# Shaping a minibinder against a TetR-like protein

The starting design is a 65-residue minibinder that lays an N-terminal loop and three helices against its target, a TetR-like C-terminal domain-containing protein from Bacillales. All structures and binding effects described here are computed, not measured experimentally.

Target sequence: MMKITHFSSICASSSDLDFIDANVIWFEYLKSNYSFFSTLLKSKGAPYFRSRFLEFVIEELKDEVNVNEGKNQGLNKDIIIQFLGAAIVGIVESYFTNELNEPSRVVAEQVGILLERNL

Starting binder: QFPLLFDFFSSKELIEMLEQIKKAADADDPEGVFDEDLDELLDYLKRNPGVTEEEAFEFFRERRQ

Backbone model:
């Protein structure tokens, strides 16, 4: 069984993948399991799942944000991480609850572009 | 790097997550029914602790008609 950390390490060690391509792969994985995530996000348990998912996304973003130099210099790190994390979770929820009807590849590519522009 | 979150679930982690989601749902609406297909997946995982994430999701897809 392949663990999340193993897959993430494969992506990290492959410097050929850019942010956009990695995000497309991620969204296509979600789409391949659409019935599960749609059912989960439409269920009465969705608020708990959303909170756990947000916690995970925030933790992953901590290593990607630099507030000491560059475009985010001087920003509060917690604010930018929460901002981006909430946006990612909101888009995922909208996609899987049919509130956002764009093809998964388009959604993934544009989320990747937005992340690259803000990290 | 942005990791692929949903490749991360072992069957054990998926069981734990589903149990917590069900507990939260029941606390919010005790008279409501949690999703039957999710309950069936949870039972499947508990009976088959060696299944992979892919096998678990395949089981769920086959139950959704």
């Amino acid at each position: 069984m392949m663990k999340i950390t193993h897959f993430s390490s494969i992506c990290a060690s492959s410097s050929d993948l850019d942010f956009i391509d990695a995000n497309v792969i991620w969204f296509e994985y979600l789409k391949s399991n659409y019935s599960f995530f749609s059912t989960l996000l439409k269920s009465k348990g969705a608020p708990y799942f959303r909170s756990r998912f947000l916690e995970f996304v925030i933790e992953e973003l901590k290593d990607e944000v630099n507030v000491n130099e560059g475009k985010n210099q001087g920003l509060n790190k917690d604010i930018i991480i929460q901002f981006l994390g909430a946006a990612i979770v909101g888009i995922v929820e909208s996609y899987f609850t049919n509130e956002l009807n764009e093809p998964s590849r388009v959604v993934a590519e544009q989320v990747g572009i937005l992340l690259e522009r803000n990290l | 790097q942005f990791p692929l979150l949903f490749d991360f679930f072992s069957s054990k982690e998926l069981i734990e997550m589903l149990e917590q989601i069900k507990k939260a749902a029941d606390a919010d609406d005790p008279e409501g029914v949690f999703d039957e297909d999710l309950d069936e997946l949870l039972d499947y995982l508990k009976r088959n602790p060696g299944v992979t994430e892919e096998e678990a999701f395949e089981f769920f897809r086959e139950r959704r008609q």

The binder's loop gathers hydrophobic side chains around target Trp26, Tyr29, Phe53 and Phe56. Helix 1 covers target Tyr48 and Phe49, while helices 2 and 3 meet target Phe36 and Thr39. Each variant is compared with the parent sequence, the best design up to that point. Substitutions always refer to the binder.

## Pro3Met and Leu4Phe

These loop substitutions leave predicted binding essentially unchanged and are not kept. In a shifted pose, Met3 reaches target Trp26 and Glu60, where proline had no steady partner. Phe4 trades a glancing contact with target Ile25 for Phe7 and Cys11. Added contacts do not guarantee a gain.

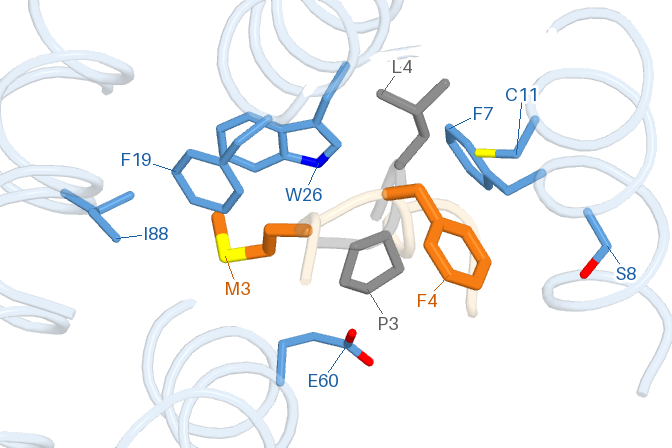
Pro3Met and Leu4Phe near target Phe7, Cys11, Trp26 and Glu60, with old side chains gray, new ones orange and target residues blue. These views use one predicted model apiece and draw its polar contacts as dashes; a bond that most other predictions lack is treated as absent in the text.

## Met17Ile and Ile21Met

Predicted affinity rises with this exchange in helix 1, and the variant becomes the parent sequence. Position 17 moves from target Phe49 to Tyr48 and Arg52, while Met21 retains isoleucine's partners, target Leu40, Gly45, Tyr48 and Phe49. The pose shifts, bringing binder Phe6 against target Ile10 and Ile25. Both sites stay hydrophobic, so the pair probably improves shape fit.

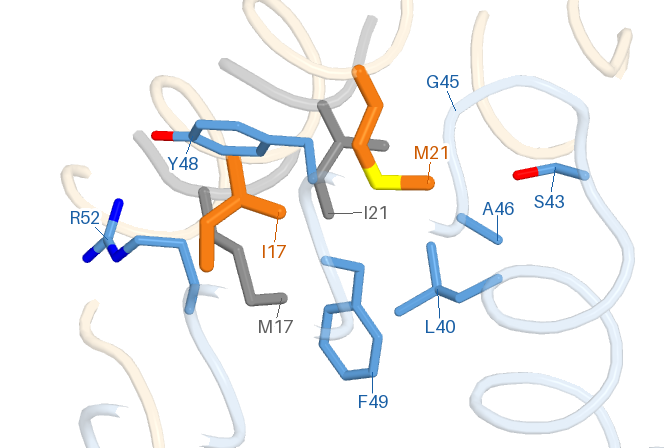
Met17Ile and Ile21Met beside target Leu40, Tyr48, Phe49 and Arg52.

## Leu5Met, Val33Ile and Leu38Tyr

This variant underperforms in silico. Loop positions 5 and 33 contribute little contact before or after. In helix 2, Tyr38 gives up target Leu40 for Phe36 and hydrogen-bonds to Thr39. The binder shifts and its Met21 loses target Tyr48, perhaps because the larger ring needs room.

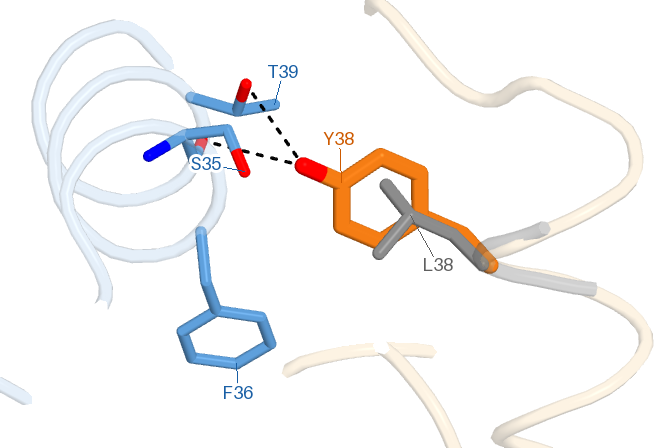
Leu38Tyr near target Phe36 and Thr39, with the old binder overlaid on the new pose.

## Phe60Lys and Arg64Val

Together, these helix 3 substitutions are predicted to destabilize the complex severely, and the variant cannot be placed reliably. In the parent, Phe60 covers target Ser35, Phe36 and Thr39, and Arg64 hydrogen-bonds to that threonine. Lysine lacks the aromatic face and valine the hydrogen-bonding side chain, so either loss could matter.

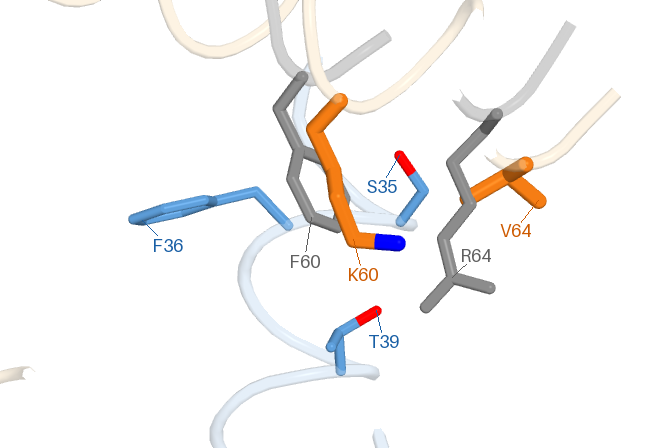
Phe60Lys and Arg64Val beside target Ser35, Phe36 and Thr39.

## Phe57Tyr and Arg64His

Predicted binding is reduced by this helix 3 pair. Phe57 nestles among target Tyr29, Asn33, Phe36 and Phe37; tyrosine hydrogen-bonds to Tyr29 but loses Phe37. His64 rests on target Ser35, giving up arginine's bond to Thr39. The new hydroxyl's bond apparently cannot repay the losses in the shifted pose.

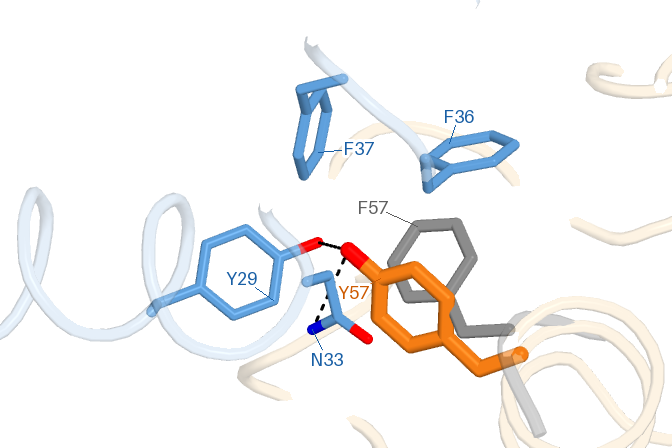
Phe57Tyr among target Tyr29, Asn33, Phe36 and Phe37.

## Gln1Thr, Leu4His and Leu18Ile

By the model, this variant is about as likely to bind as the parent, which is retained. Loop positions 1 and 4 have no lasting target contact in either form. In helix 1, Ile18 loses only a faint touch on target Leu40, so little seems to be at stake.

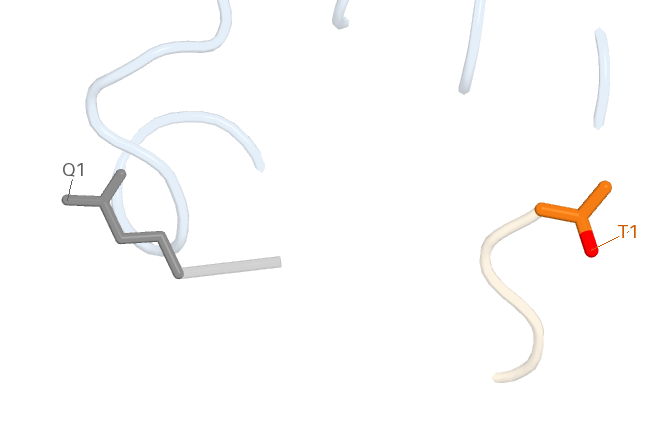
Gln1Thr, with the old binder overlaid on the new pose and no target residue close enough to draw.

## Ile17Asp, Met21His and Leu38Arg

Predicted affinity falls sharply, and no dependable pose emerges. The three parent residues form a hydrophobic surface across helices 1 and 2, covering target Leu40, Tyr48, Phe49 and their neighbors. Burying charged or polar groups there would probably cost favorable interactions with water.

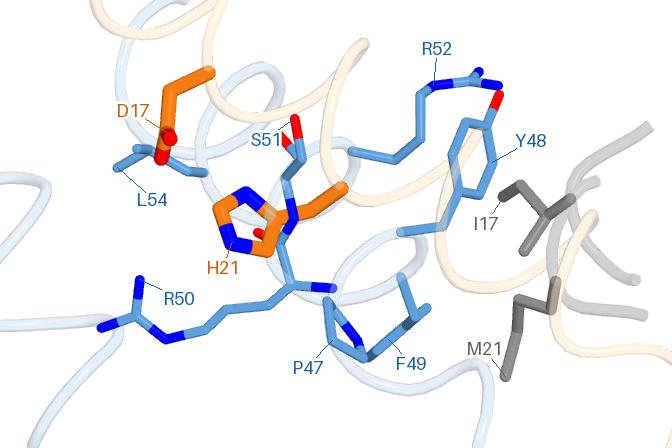
Ile17Asp and Met21His near target Tyr48, Phe49 and Arg52, overlaid on the parent's pose.

## Ile17Arg, Phe34Thr and Phe57His

The model finds this variant far less likely to bind and leaves its placement uncertain. Loop residue Phe34 has no steady target partner, though it could support the binder's fold. Arginine and histidine bring polarity to sites facing target Tyr48 and Phe37, respectively, plausibly weakening two patches at once.

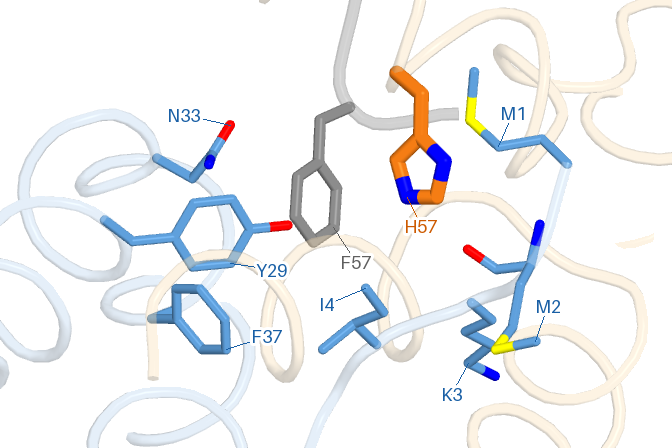
Phe57His near target Tyr29, Asn33 and Phe37, overlaid on the parent's pose.

## Ile17Pro and Phe57Trp

This pair underperforms badly in silico, with no trustworthy pose to inspect. Proline lacks a backbone NH and may distort helix 1 where isoleucine meets target Tyr48 and Arg52. Tryptophan may be too large for phenylalanine's place beside target Phe36 and Phe37.

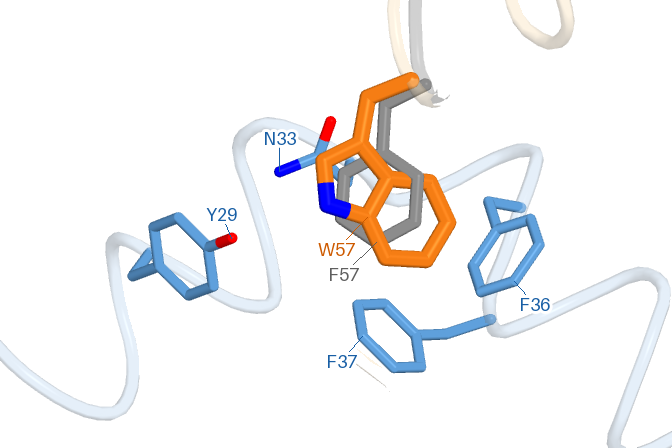
Phe57Trp near target Tyr29, Phe36 and Phe37, overlaid on the parent's pose.

## Leu4Tyr, Ile17Gln and Leu38Asn

Predicted binding is greatly reduced, and the new contacts cannot be assigned with confidence. Leu4 has no regular partner in the parent. The likelier causes are the two polar amides, replacing Ile17 against target Tyr48 and Arg52, and Leu38 against target Thr39 and Leu40.

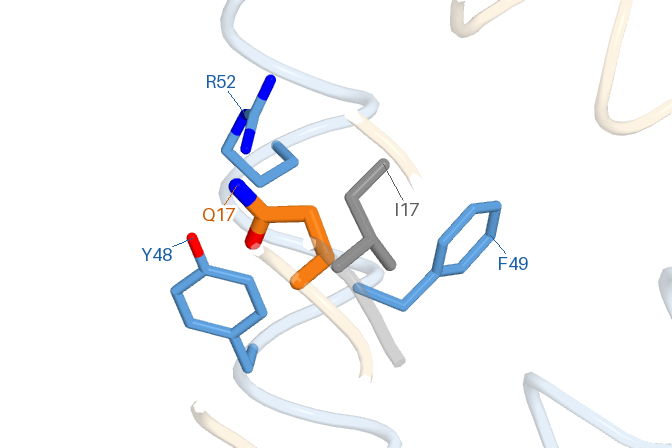
Ile17Gln near target Tyr48, Phe49 and Arg52, overlaid on the parent's pose.

## Phe2Trp and Leu4Ile

With these loop substitutions, predicted affinity falls and the pose becomes uncertain. Neither parent residue holds the target steadily, so the contacts do not explain the result.

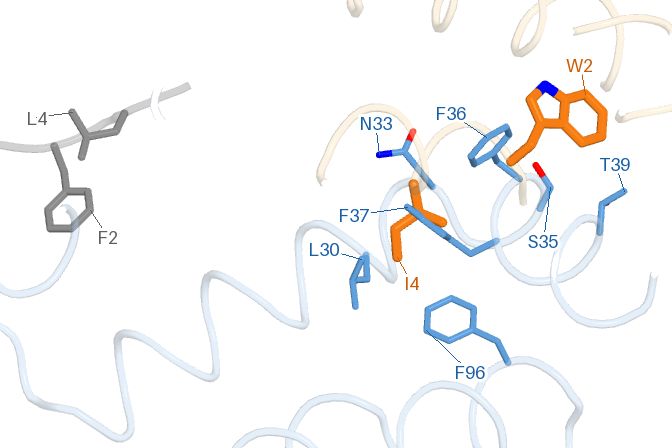
Phe2Trp and Leu4Ile overlaid on the parent's pose, with target Asn33, Phe36 and Phe37 drawn.

## Ile17Gln and Met21Leu

These helix 1 substitutions are predicted to destabilize the complex. Gln17 loses target Tyr48 and only grazes Arg52, while Leu21 keeps methionine's partners except target Gly45. Binder Asp26 gains a salt bridge to target Lys44 as the pose shifts, but binder Phe6 loses its backbone hydrogen bond to target Tyr29. Poorer helix packing may thus unsettle the loop.

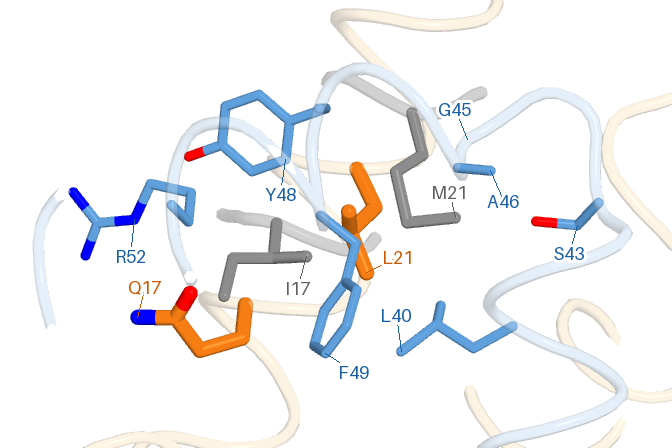
Ile17Gln and Met21Leu beside target Gly45, Tyr48, Phe49 and Arg52.

## Phe2Ile and Leu38Ser

A steep fall in predicted affinity follows, without a reliable pose. Phe2 has no persistent contact in the parent, whereas Leu38 lies against target Thr39 and Leu40. Small, polar serine probably leaves that patch uncovered, although its effect is not isolated.

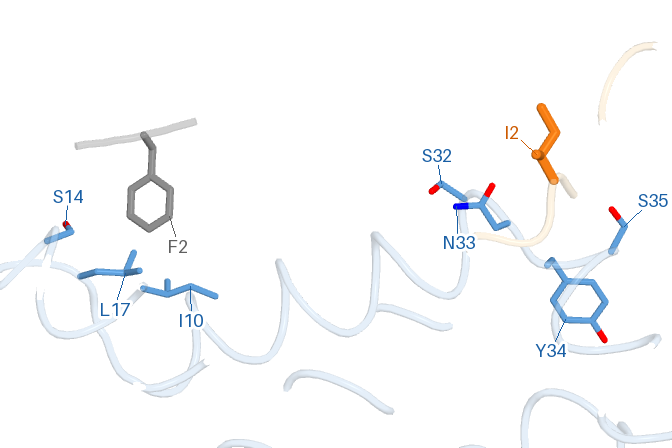
Phe2Ile overlaid on the parent's pose, with target Ile10, Ser14 and Tyr34 drawn.

## Leu5Lys, Phe8Met and Gln20Asn

Predicted binding is greatly improved, and all three substitutions enter the parent sequence. In the loop, Met8 keeps phenylalanine's contacts with target Trp26, Tyr29, Leu30, Phe53 and Phe56 and adds Phe37. Lys5 brushes target Ile4, and Asn20 in helix 1 rests on target Tyr48, as their predecessors do.

The pose also shifts, so that binder Phe6 meets target Phe7 and binder Glu16 forms a salt bridge with target Arg52. Flexible methionine may fit the aromatic pocket better than a rigid ring, but the gain belongs to the trio.

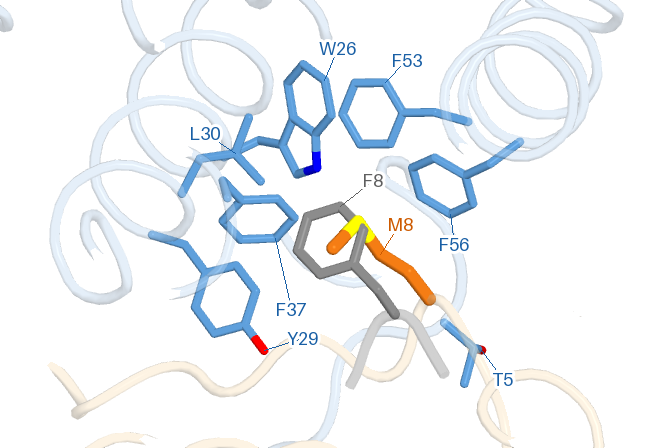
Phe8Met among target Trp26, Tyr29, Leu30, Phe37, Phe53 and Phe56.

## Leu4Tyr and Ile17Glu

By the model, this variant is much less likely to bind. Leu4 only skims target Tyr29, whereas Tyr4 reaches target Leu17 and Ile25 and hydrogen-bonds to Ser14. Glu17 replaces isoleucine's packing with a hydrogen bond to target Tyr48 and a salt bridge to Arg52. However, the binder moves and its Met8 loses target Trp26 and Leu30. The lost hydrophobic packing seems to outweigh the new bonds.

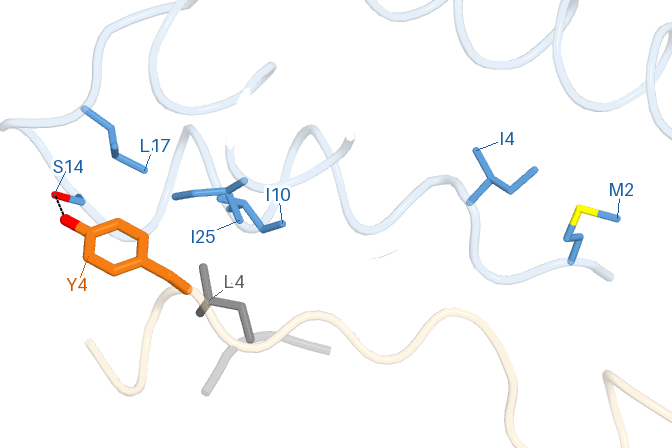
Leu4Tyr beside target Ser14, Leu17 and Ile25.

## Ala24Gln and Phe57Ile

This pair outperforms the parent in silico and is carried forward. In helix 1, Gln24 hydrogen-bonds to the backbone of target Tyr48, where alanine had no steady contact. In helix 3, Ile57 releases target Tyr29 but keeps Asn33, Phe36 and Phe37. Elsewhere, binder Glu13 pairs with target Arg52, while binder Phe9 leaves target Phe49 and Phe53. Adding polar links while keeping position 57 nonpolar may explain the gain.

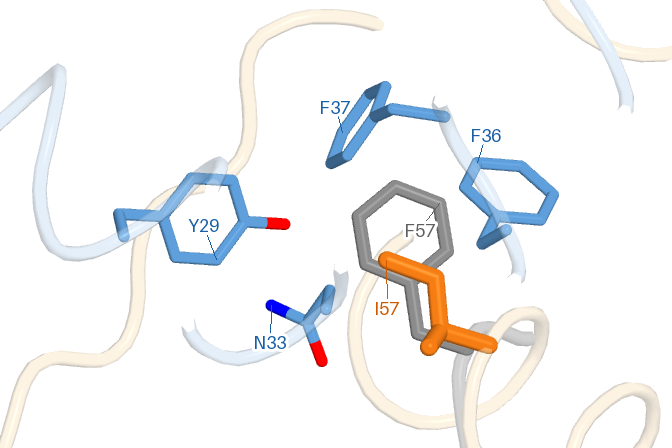
Phe57Ile beside target Tyr29, Asn33, Phe36 and Phe37.

## The final design and what the target favors

The best design overall: QFPLKFDMFSSKELIEILENMKKQADADDPEGVFDEDLDELLDYLKRNPGVTEEEAIEFFRERRQ

It carries Leu5Lys, Phe8Met, Met17Ile, Gln20Asn, Ile21Met, Ala24Gln and Phe57Ile. Its predicted binding is far better than the starting design's, and its interface is modelled with confidence.

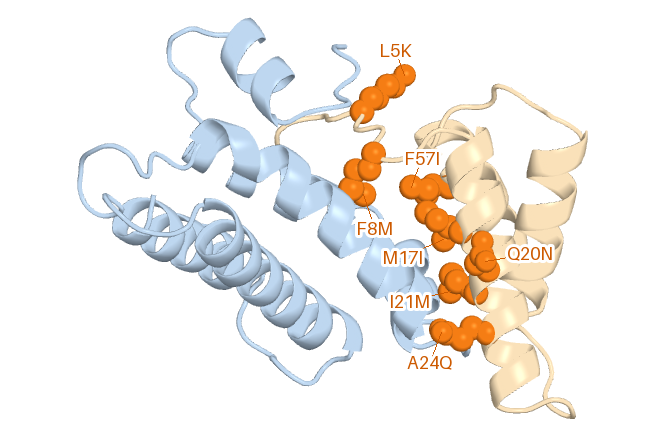
The final complex, with the target pale blue, the binder pale orange and side chains changed from the start as orange spheres.

The predictions favor hydrophobic anchors on the target's aromatic patches: binder Phe6 and Met8 around target Trp26, binder Ile17 and Met21 around target Tyr48, and binder Ile57 and Phe60 around target Phe36. Binder Leu38 covers target Thr39 and Leu40. Polar links complement this packing, with binder Glu13 and Glu16 pairing with target Arg52, binder Asp29 with target Lys44, and binder Gln24 with the target backbone.

Because substitutions always come in groups, preferences at single positions remain inferences. The predictions disfavor polar residues or proline at binder position 17, polar residues or tyrosine at 38, larger or more polar rings at 57, and losing Phe60 and Arg64 together. They favor new hydrogen bonds and salt bridges when the hydrophobic anchors stay seated.